The target is the carrier domain of pyochelin synthetase PchF from Pseudomonas aeruginosa.

Target sequence: APADELENALLALWREVLDNPSLGVEQDFFGAGGDSLLIAQLIARLRERLESARRHPFDRLLRWALSQPTPRGLAERLRSAP

Starting nanobody, numbered sequentially along the chain: QVQLVESGGGLVQAGGSLRLSCAASGRSLSIISAGWFRQAPGKEREFVAVVKWSDGSTDYAHSVKGRFTISRDNAKNTVYLQMNSLKPEDTAVYYCAVAVRVTEDGYELYWGQGTQVTVSS

Folding the sequences together gives this model.
């Protein structure tokens, strides 16, 4: 289960972009059929939906998602970012 | 290496239409998905549309749904964006993006140089 608003938003985007409502917060994006363009789509939507995500440039969020490609992993990266 | 060439941009009156093209070339090109993003002056890049190469399924940004149509031609490695009912808010540099499988578990994301679309009122 998602731990907070950020994790919940990321999980919703995982499920939406990958069209799979059963995905969990530890689901690897690429293991569920994603690719690098779909990650970029996800990041753009995240910035549209969450003010806290908009404080980070698109390219930075994209790099973080590519390196930590789970809802929980990306959420932790965002929480710890200065 | 993969190269992307966008074309079809320009100046158009509000309510008008434009069709963007993006041709991908390179050795052993294995496209998985292709799409369009755009960036207006002073704003960050935003998602416009995506098409999955295997089954042709599509998704769109809410702001363009019903007005824009993405399609692809697998034989030509080309993705298209038909833009109808254009608004001044659609003014931006439009970037083609293509995800390519480079290894069994690896993908690369390539971006075009961008093509300007200007919609006058």

All structures and binding outcomes here are computed, and none has been tested by experiment.

## Trial 1: Three asparagines

The binder takes three mutations: serine 33 to asparagine, glycine 35 to asparagine and alanine 97 to asparagine. Ser33, in CDR1, hydrogen-bonds to the target's Asp35. Gly35 grazes the target's Leu37, and Ala97, in CDR3, rests against it.

With these applied, predicted binding is greatly reduced. No reliable pose emerges. Larger polar groups may crowd the hydrophobic leucine, but no single mutation can be blamed.

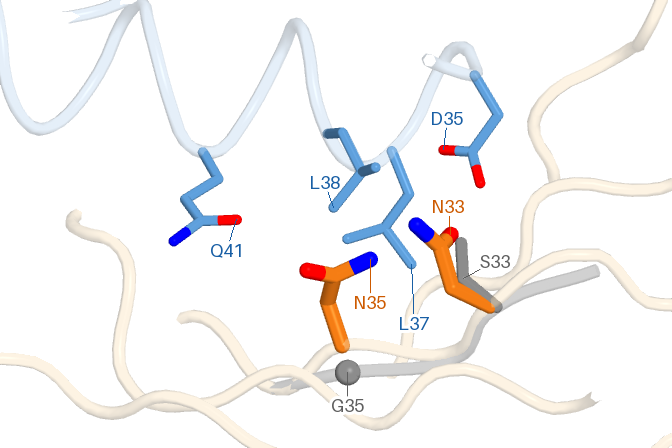
Serine 33 and glycine 35 to asparagine, overlaid on the earlier pose near target Asp35, Leu37, Leu38 and Gln41, with old side chains gray, new ones orange and target residues blue. Dashes in these pictures mark polar contacts in a single prediction; the text goes by what most predictions agree on, which may be fewer bonds.

## Trial 2: Position 35

Glycine 35 to histidine puts a ring where the binder only brushes the target's Leu37.

Here, modelled binding gets much worse, with no dependable pose. This mutation acts alone, so it suggests that the site has little room for a side chain.

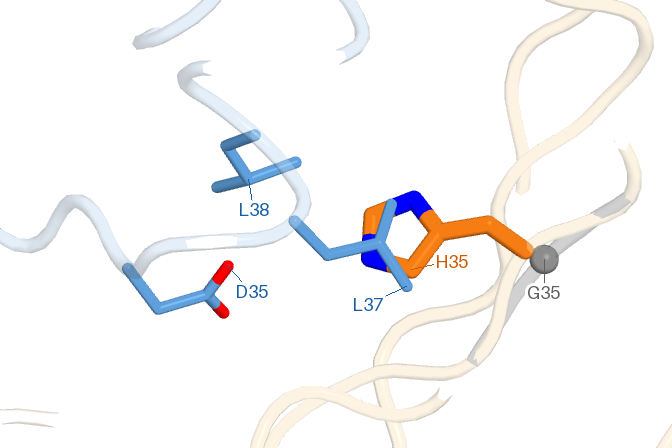
Glycine 35 to histidine, overlaid on the earlier pose near target Asp35, Leu37 and Leu38.

## Trial 3: Position 109

Leucine 109 to alanine shortens a CDR3 side chain that lies against the target's Ser36 and Leu37.

In the modelled complex, the variant binds far less favorably than the best design so far. Ala109 only skims Ser36. The binder's Phe37 also loses the target's Gln41, and its Val50 loses the target's Leu38. The leucine probably helps seat the surrounding interface.

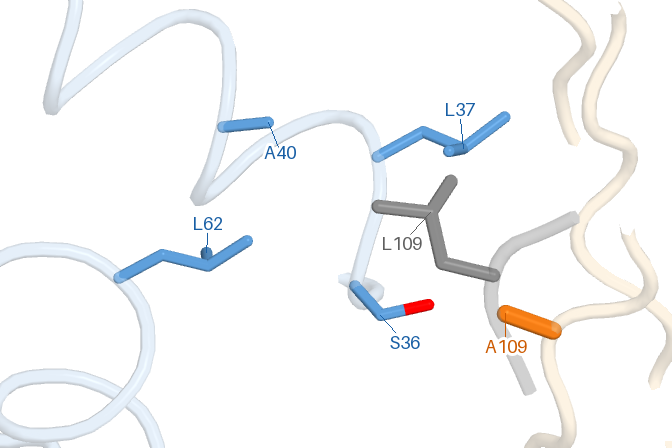
Leucine 109 to alanine, with target Ser36, Leu37, Ala40 and Leu62.

## Trial 4: Positions 32, 59 and 107

The mutations are isoleucine 32 to glutamate, aspartate 59 to glutamate and tyrosine 107 to valine. Ile32 touches the target's Asp35, and Tyr107 covers its Phe30 and Asp35. Asp59, in CDR2, hydrogen-bonds to the target's Gln41 and forms a salt bridge with its Arg45.

Predicted affinity falls sharply. Glu59 keeps the aspartate's interactions, but Glu32 brings negative charge close to Asp35, and Val107 merely grazes the target's Ser36. The binder's Ala99 also loses the target's Leu37. Repulsion and lost packing are both plausible causes.

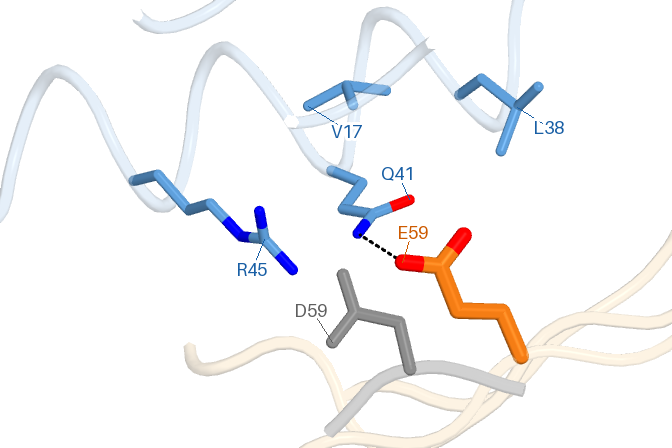
Aspartate 59 to glutamate, with target Val17, Leu38, Gln41 and Arg45.

## Trial 5: Positions 30, 99 and 107

This trial combines serine 30 to asparagine, alanine 99 to serine and tyrosine 107 to arginine. Ser30 has no lasting target contact. Ala99 sits against the target's Asp35 and Leu37, and Tyr107 against its Phe30 and Asp35.

The computed stability of the complex is essentially unchanged, so the starting design stays. Asn30 remains free, and Arg107 keeps the tyrosine's partners, presumably through its length. Ser99 gains a hydrogen bond to the target's Ser36 but loses Leu37, changes that may offset each other.

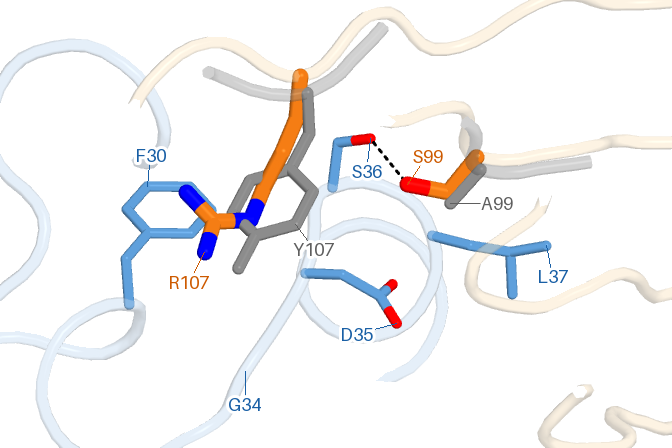
Tyrosine 107 to arginine and alanine 99 to serine, with target Phe30 and Gly34 through Leu37.

## Trial 6: Positions 34, 99 and 107

Alanine 99 to serine now accompanies alanine 34 to methionine and tyrosine 107 to phenylalanine. Ala34 brushes the target's Leu37, Ala99 meets its Asp35 and Leu37, and Tyr107 meets its Phe30 and Asp35.

With these applied, binding is presumably enhanced, and all three carry forward into the best design so far. Ser99 keeps both of the alanine's partners and hydrogen-bonds to the backbone and side chain of the target's Ser36. Phe107 preserves the ring's contacts, while Met34 still only brushes Leu37. Adding hydrogen bonds without losing packing may explain the gain, though no mutation is isolated.

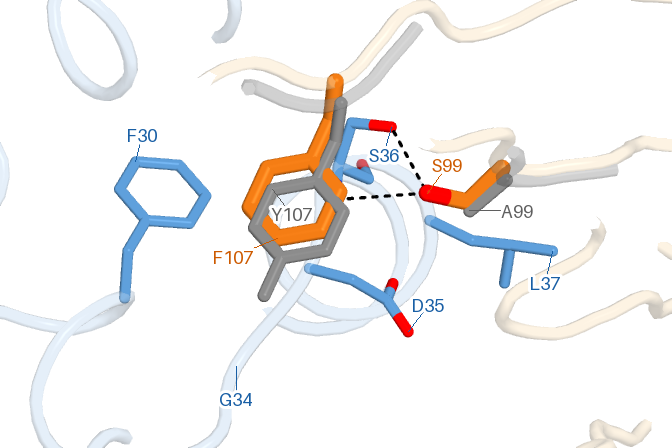
Alanine 99 to serine and tyrosine 107 to phenylalanine, with target Phe30 and Gly34 through Leu37.

## Trial 7: Position 100

Valine 100 to isoleucine enlarges a CDR3 residue with no persistent target contact.

Predicted binding stays about where it was, and the mutation is not kept. Ile100 also stays clear of the target, so its extra carbon likely has nothing to act on.

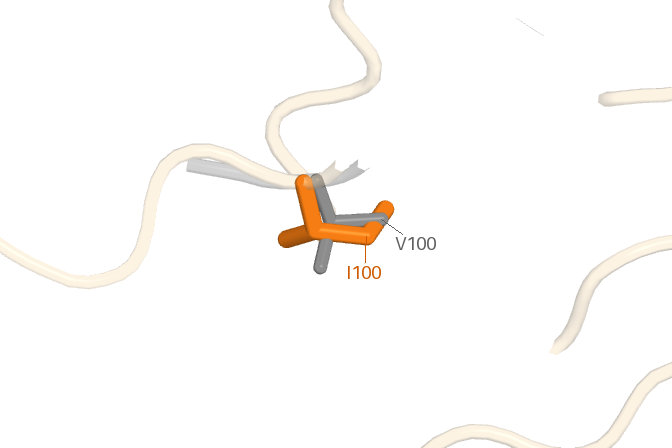
Valine 100 to isoleucine, with no target residue close enough to draw.

## Trial 8: Positions 32, 33 and 59

The binder receives isoleucine 32 to histidine, serine 33 to tryptophan and aspartate 59 to tryptophan. The first two sites contact the target's Asp35, and Asp59 engages its Gln41 and Arg45.

In the models, this variant binds far less favorably than the best design so far and finds no convincing pose. The tryptophans remove a hydroxyl and a charge that paired with the target, and all three rings may crowd the interface.

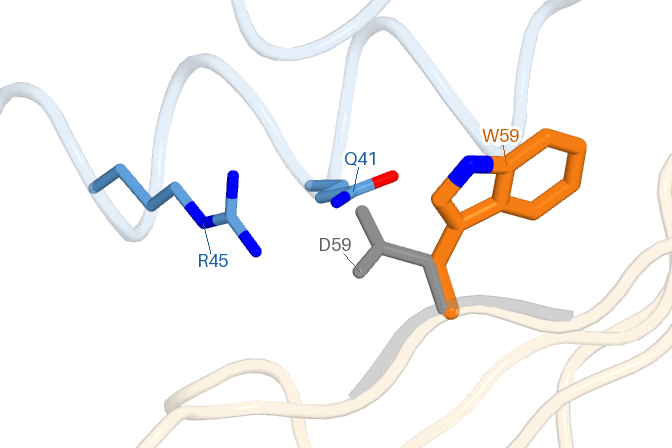
Aspartate 59 to tryptophan, overlaid on the earlier pose near target Gln41 and Arg45.

## Trial 9: Positions 32, 107 and 109

The mutations are isoleucine 32 to valine, phenylalanine 107 to leucine and leucine 109 to aspartate. On the target, Ile32 touches Asp35, Phe107 touches Phe30 and Asp35, and Leu109 touches Ser36 and Leu37.

Computed affinity falls steeply. Val32 hardly reaches Asp35, Leu107 loses Phe30, and Asp109 trades its packing for a hydrogen bond to Ser36. The pose shifts, making new contacts elsewhere but pulling the binder's Phe37 off the target's Leu37 and Gln41. As in trial 3, losing hydrophobic bulk at 109 may contribute.

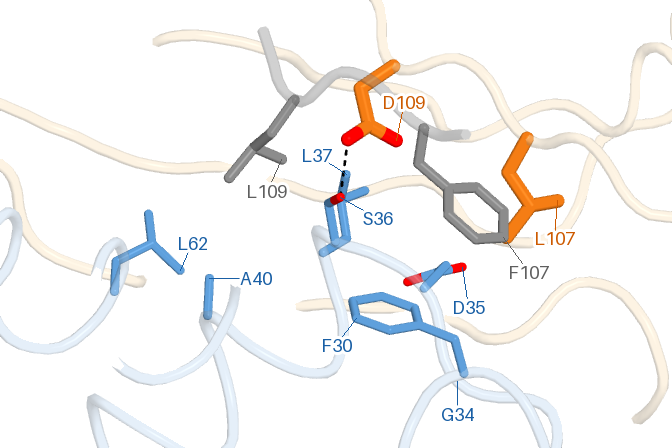
Phenylalanine 107 to leucine and leucine 109 to aspartate, with target residues including Phe30, Asp35, Ser36 and Leu37.

## Trial 10: Positions 33, 35 and 99

This trial makes serine 33 to leucine, glycine 35 to phenylalanine and serine 99 to valine. The serines hydrogen-bond to the target's Asp35 and Ser36 respectively, and Gly35 lies near its Leu37.

The combination is predicted to destabilize the complex severely, leaving no trustworthy pose. Both hydroxyls are gone, and a ring at 35 could be enough by itself, judging from trial 2.

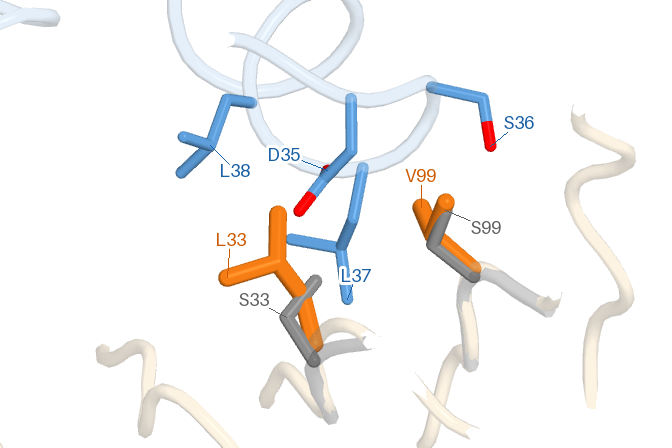
Serine 99 to valine and serine 33 to leucine, overlaid on the earlier pose near target Asp35 through Leu38.

## Trial 11: Positions 33, 35 and 99 again

The same sites, facing the target's Asp35, Ser36 and Leu37, take serine 33 to valine, glycine 35 to tyrosine and serine 99 to isoleucine.

With these applied, expected binding is greatly reduced, and the binder has no settled placement. Crowding at 35 is again plausible, which obscures what losing either serine costs.

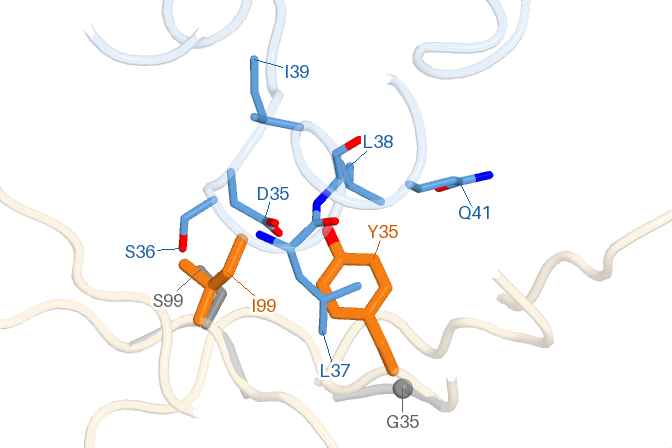
Serine 99 to isoleucine and glycine 35 to tyrosine, overlaid on the earlier pose near target Asp35 through Ile39 and Gln41.

## Trial 12: Position 32

Isoleucine 32 to serine replaces a hydrophobic CDR1 side chain that leans on the target's Asp35.

Now modelled binding gets better, and Ser32 joins the best design so far. It stays against Asp35 and adds a hydrogen bond, while the binder's Phe37 gains contact with the target's Phe58. A small hydroxyl likely suits the carboxylate better than a hydrocarbon does.

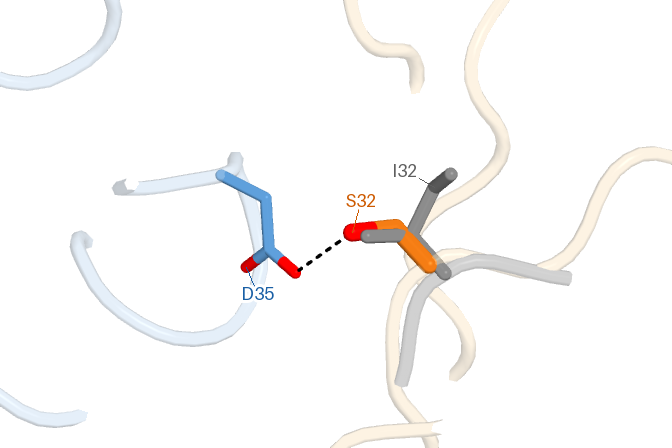
Isoleucine 32 to serine, with target Asp35.

## Trial 13: Positions 100, 105 and 106

CDR3 takes valine 100 to isoleucine, aspartate 105 to asparagine and glycine 106 to valine. Of these, only Asp105 shows contact, lightly touching the target's Phe30.

In the modelled complex, the variant binds about as favorably as the best design so far and is set aside. Asn105 settles against Phe30, while Ile100 and Val106 stay unengaged. The added contact is apparently too peripheral to matter.

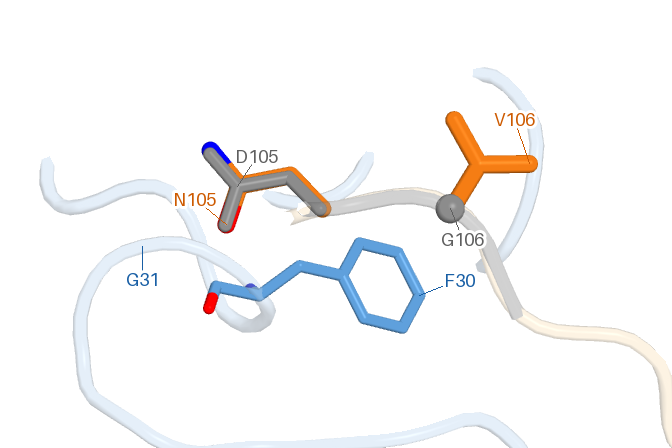
Aspartate 105 to asparagine and glycine 106 to valine, with target Phe30 and Gly31.

## Trial 14: Position 30

Serine 30 to aspartate adds charge at a CDR1 site without lasting target contact.

Predicted affinity holds steady, and Ser30 stays. Asp30 finds no partner and is probably too far from the target for its charge to count.

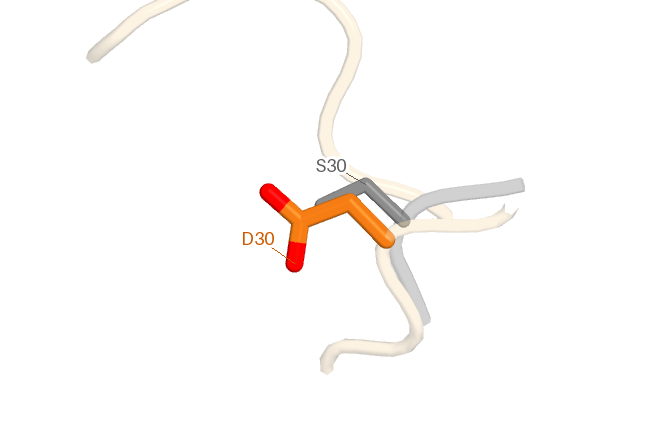
Serine 30 to aspartate, with no target residue close enough to draw.

## Trial 15: Positions 32, 34 and 97

The mutations are serine 32 to lysine, methionine 34 to lysine and alanine 97 to methionine. Ser32 hydrogen-bonds to the target's Asp35, Met34 grazes its Leu37, and Ala97 rests on that leucine.

Together they are predicted to destabilize the complex greatly. Lys32 only skims Asp35, forming no salt bridge, while Lys34 and Met97 keep their predecessors' contacts. The binder gains interactions through Ser33 and Arg45, but its Phe37 loses the target's Gln41. The lost hydrogen bond and added bulk may outweigh those gains.

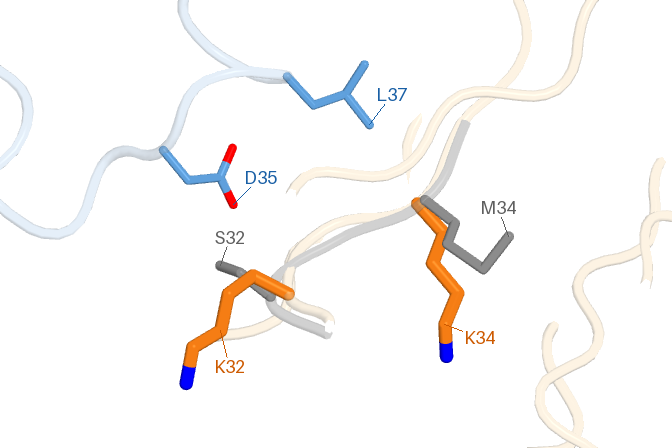
Serine 32 and methionine 34 to lysine, with target Asp35 and Leu37.

## Trial 16: Positions 32, 50 and 107

This trial combines serine 32 to glycine, valine 50 to phenylalanine and phenylalanine 107 to threonine. On the target, Ser32 bonds to Asp35, Val50 of CDR2 meets Leu37 and Leu38, and Phe107 covers Phe30 and Asp35.

With these applied, binding is presumably much reduced. Gly32 loses the hydrogen bond, Phe50 additionally reaches the target's Gln41, and Thr107 gives up Phe30 while hydrogen-bonding to the target's Ser36. The binder's Phe37 and Tyr60 lose the target's Phe58 and Arg45 respectively. The new contacts seem not to repay these losses.

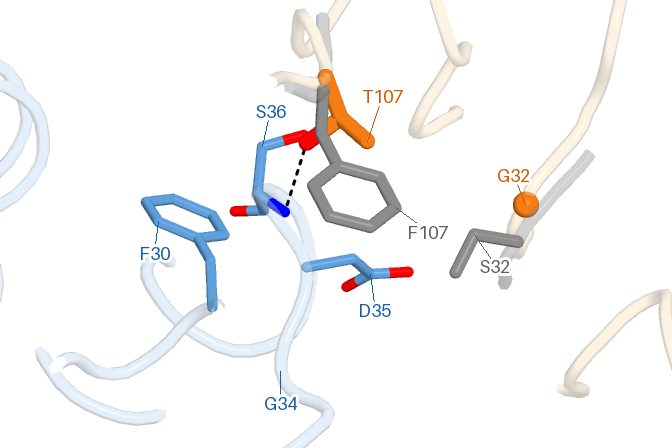
Phenylalanine 107 to threonine and serine 32 to glycine, with target Phe30, Gly34, Asp35 and Ser36.

## Trial 17: Positions 52, 107 and 109

The binder takes lysine 52 to arginine, phenylalanine 107 to isoleucine and leucine 109 to isoleucine. Lys52 brushes the target's Leu38, Phe107 meets its Phe30 and Asp35, and Leu109 meets its Ser36 and Leu37.

Here, computed binding gets worse. Both isoleucines keep the old partners, Ile109 adds a backbone hydrogen bond to Ser36, and Arg52 makes only glancing contacts. These contacts do not explain the decline.

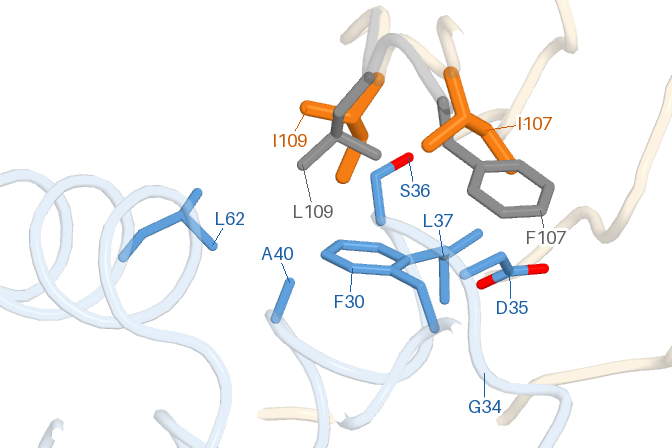
Leucine 109 and phenylalanine 107 to isoleucine, with target residues including Phe30, Asp35, Ser36 and Leu37.

## Trial 18: Positions 99, 107 and 109

The mutations are serine 99 to glutamine, phenylalanine 107 to methionine and leucine 109 to isoleucine. The old residues together surround the target's Asp35, Ser36 and Leu37, with Ser99 hydrogen-bonding to Ser36 and Phe107 reaching Phe30.

In the models, this variant binds far less favorably than the best design so far and has no reliable pose. Ile109 allowed a pose in trial 17, so the longer Gln99 is a suspect, though Met107 may contribute.

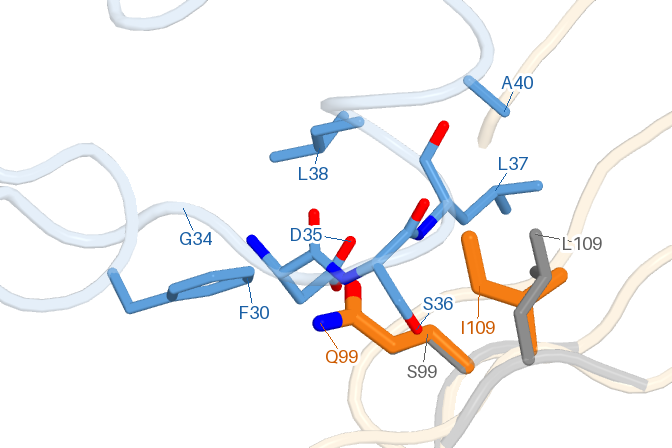
Serine 99 to glutamine and leucine 109 to isoleucine, overlaid on the earlier pose near target residues including Phe30, Asp35, Ser36 and Leu37.

## What the target wants

The best design overall comes from trial 12 and carries isoleucine 32 to serine, alanine 34 to methionine, alanine 99 to serine and tyrosine 107 to phenylalanine. It has a confidently modelled interface and is predicted to bind far better than the starting design.

Final sequence: QVQLVESGGGLVQAGGSLRLSCAASGRSLSISSMGWFRQAPGKEREFVAVVKWSDGSTDYAHSVKGRFTISRDNAKNTVYLQMNSLKPEDTAVYYCAVSVRVTEDGFELYWGQGTQVTVSS

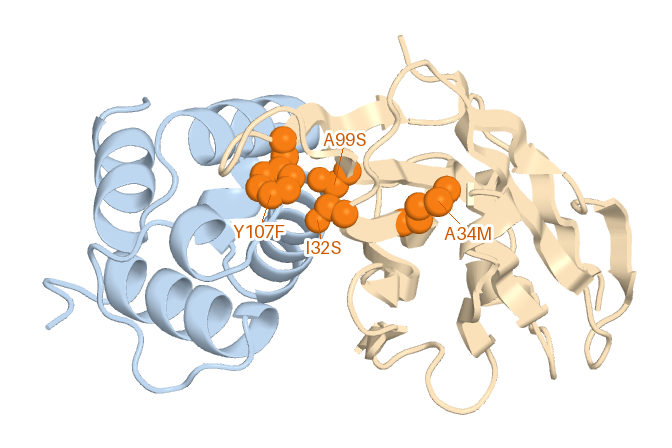
The whole final complex, with the target pale blue, the binder pale orange and side chains that differ from the start as orange spheres.

The predictions favor small hydrogen-bonding side chains where the target's loop enters a helix: binder serines at 32 and 33 for the target's Asp35, and at 99 for its Ser36. Only Ser32 is supported by a single mutation. Around the target's Leu37, they favor leucine at binder position 109 and glycine at 35, with Ala97 and Val50 alongside. Position 107 appears to need enough reach to meet the target's Phe30, and phenylalanine serves in the best design.

An acidic residue at binder position 59 pairs with the target's Gln41 and Arg45. The binder's framework supplies Phe37 and Trp111 against the target's Ala40 and Phe58, Phe47 against its Gln41, and Glu44 against its Arg47, though these positions are never varied. Binder positions 30, 100, 105 and 106 tolerate the changes tried.

The predictions argue most clearly against bulk at binder position 35 and against shortening Leu109. More tentatively, they disfavor negative charge beside the target's Asp35, larger residues at binder positions 33 and 99, and trading hydrophobic packing for a new hydrogen bond.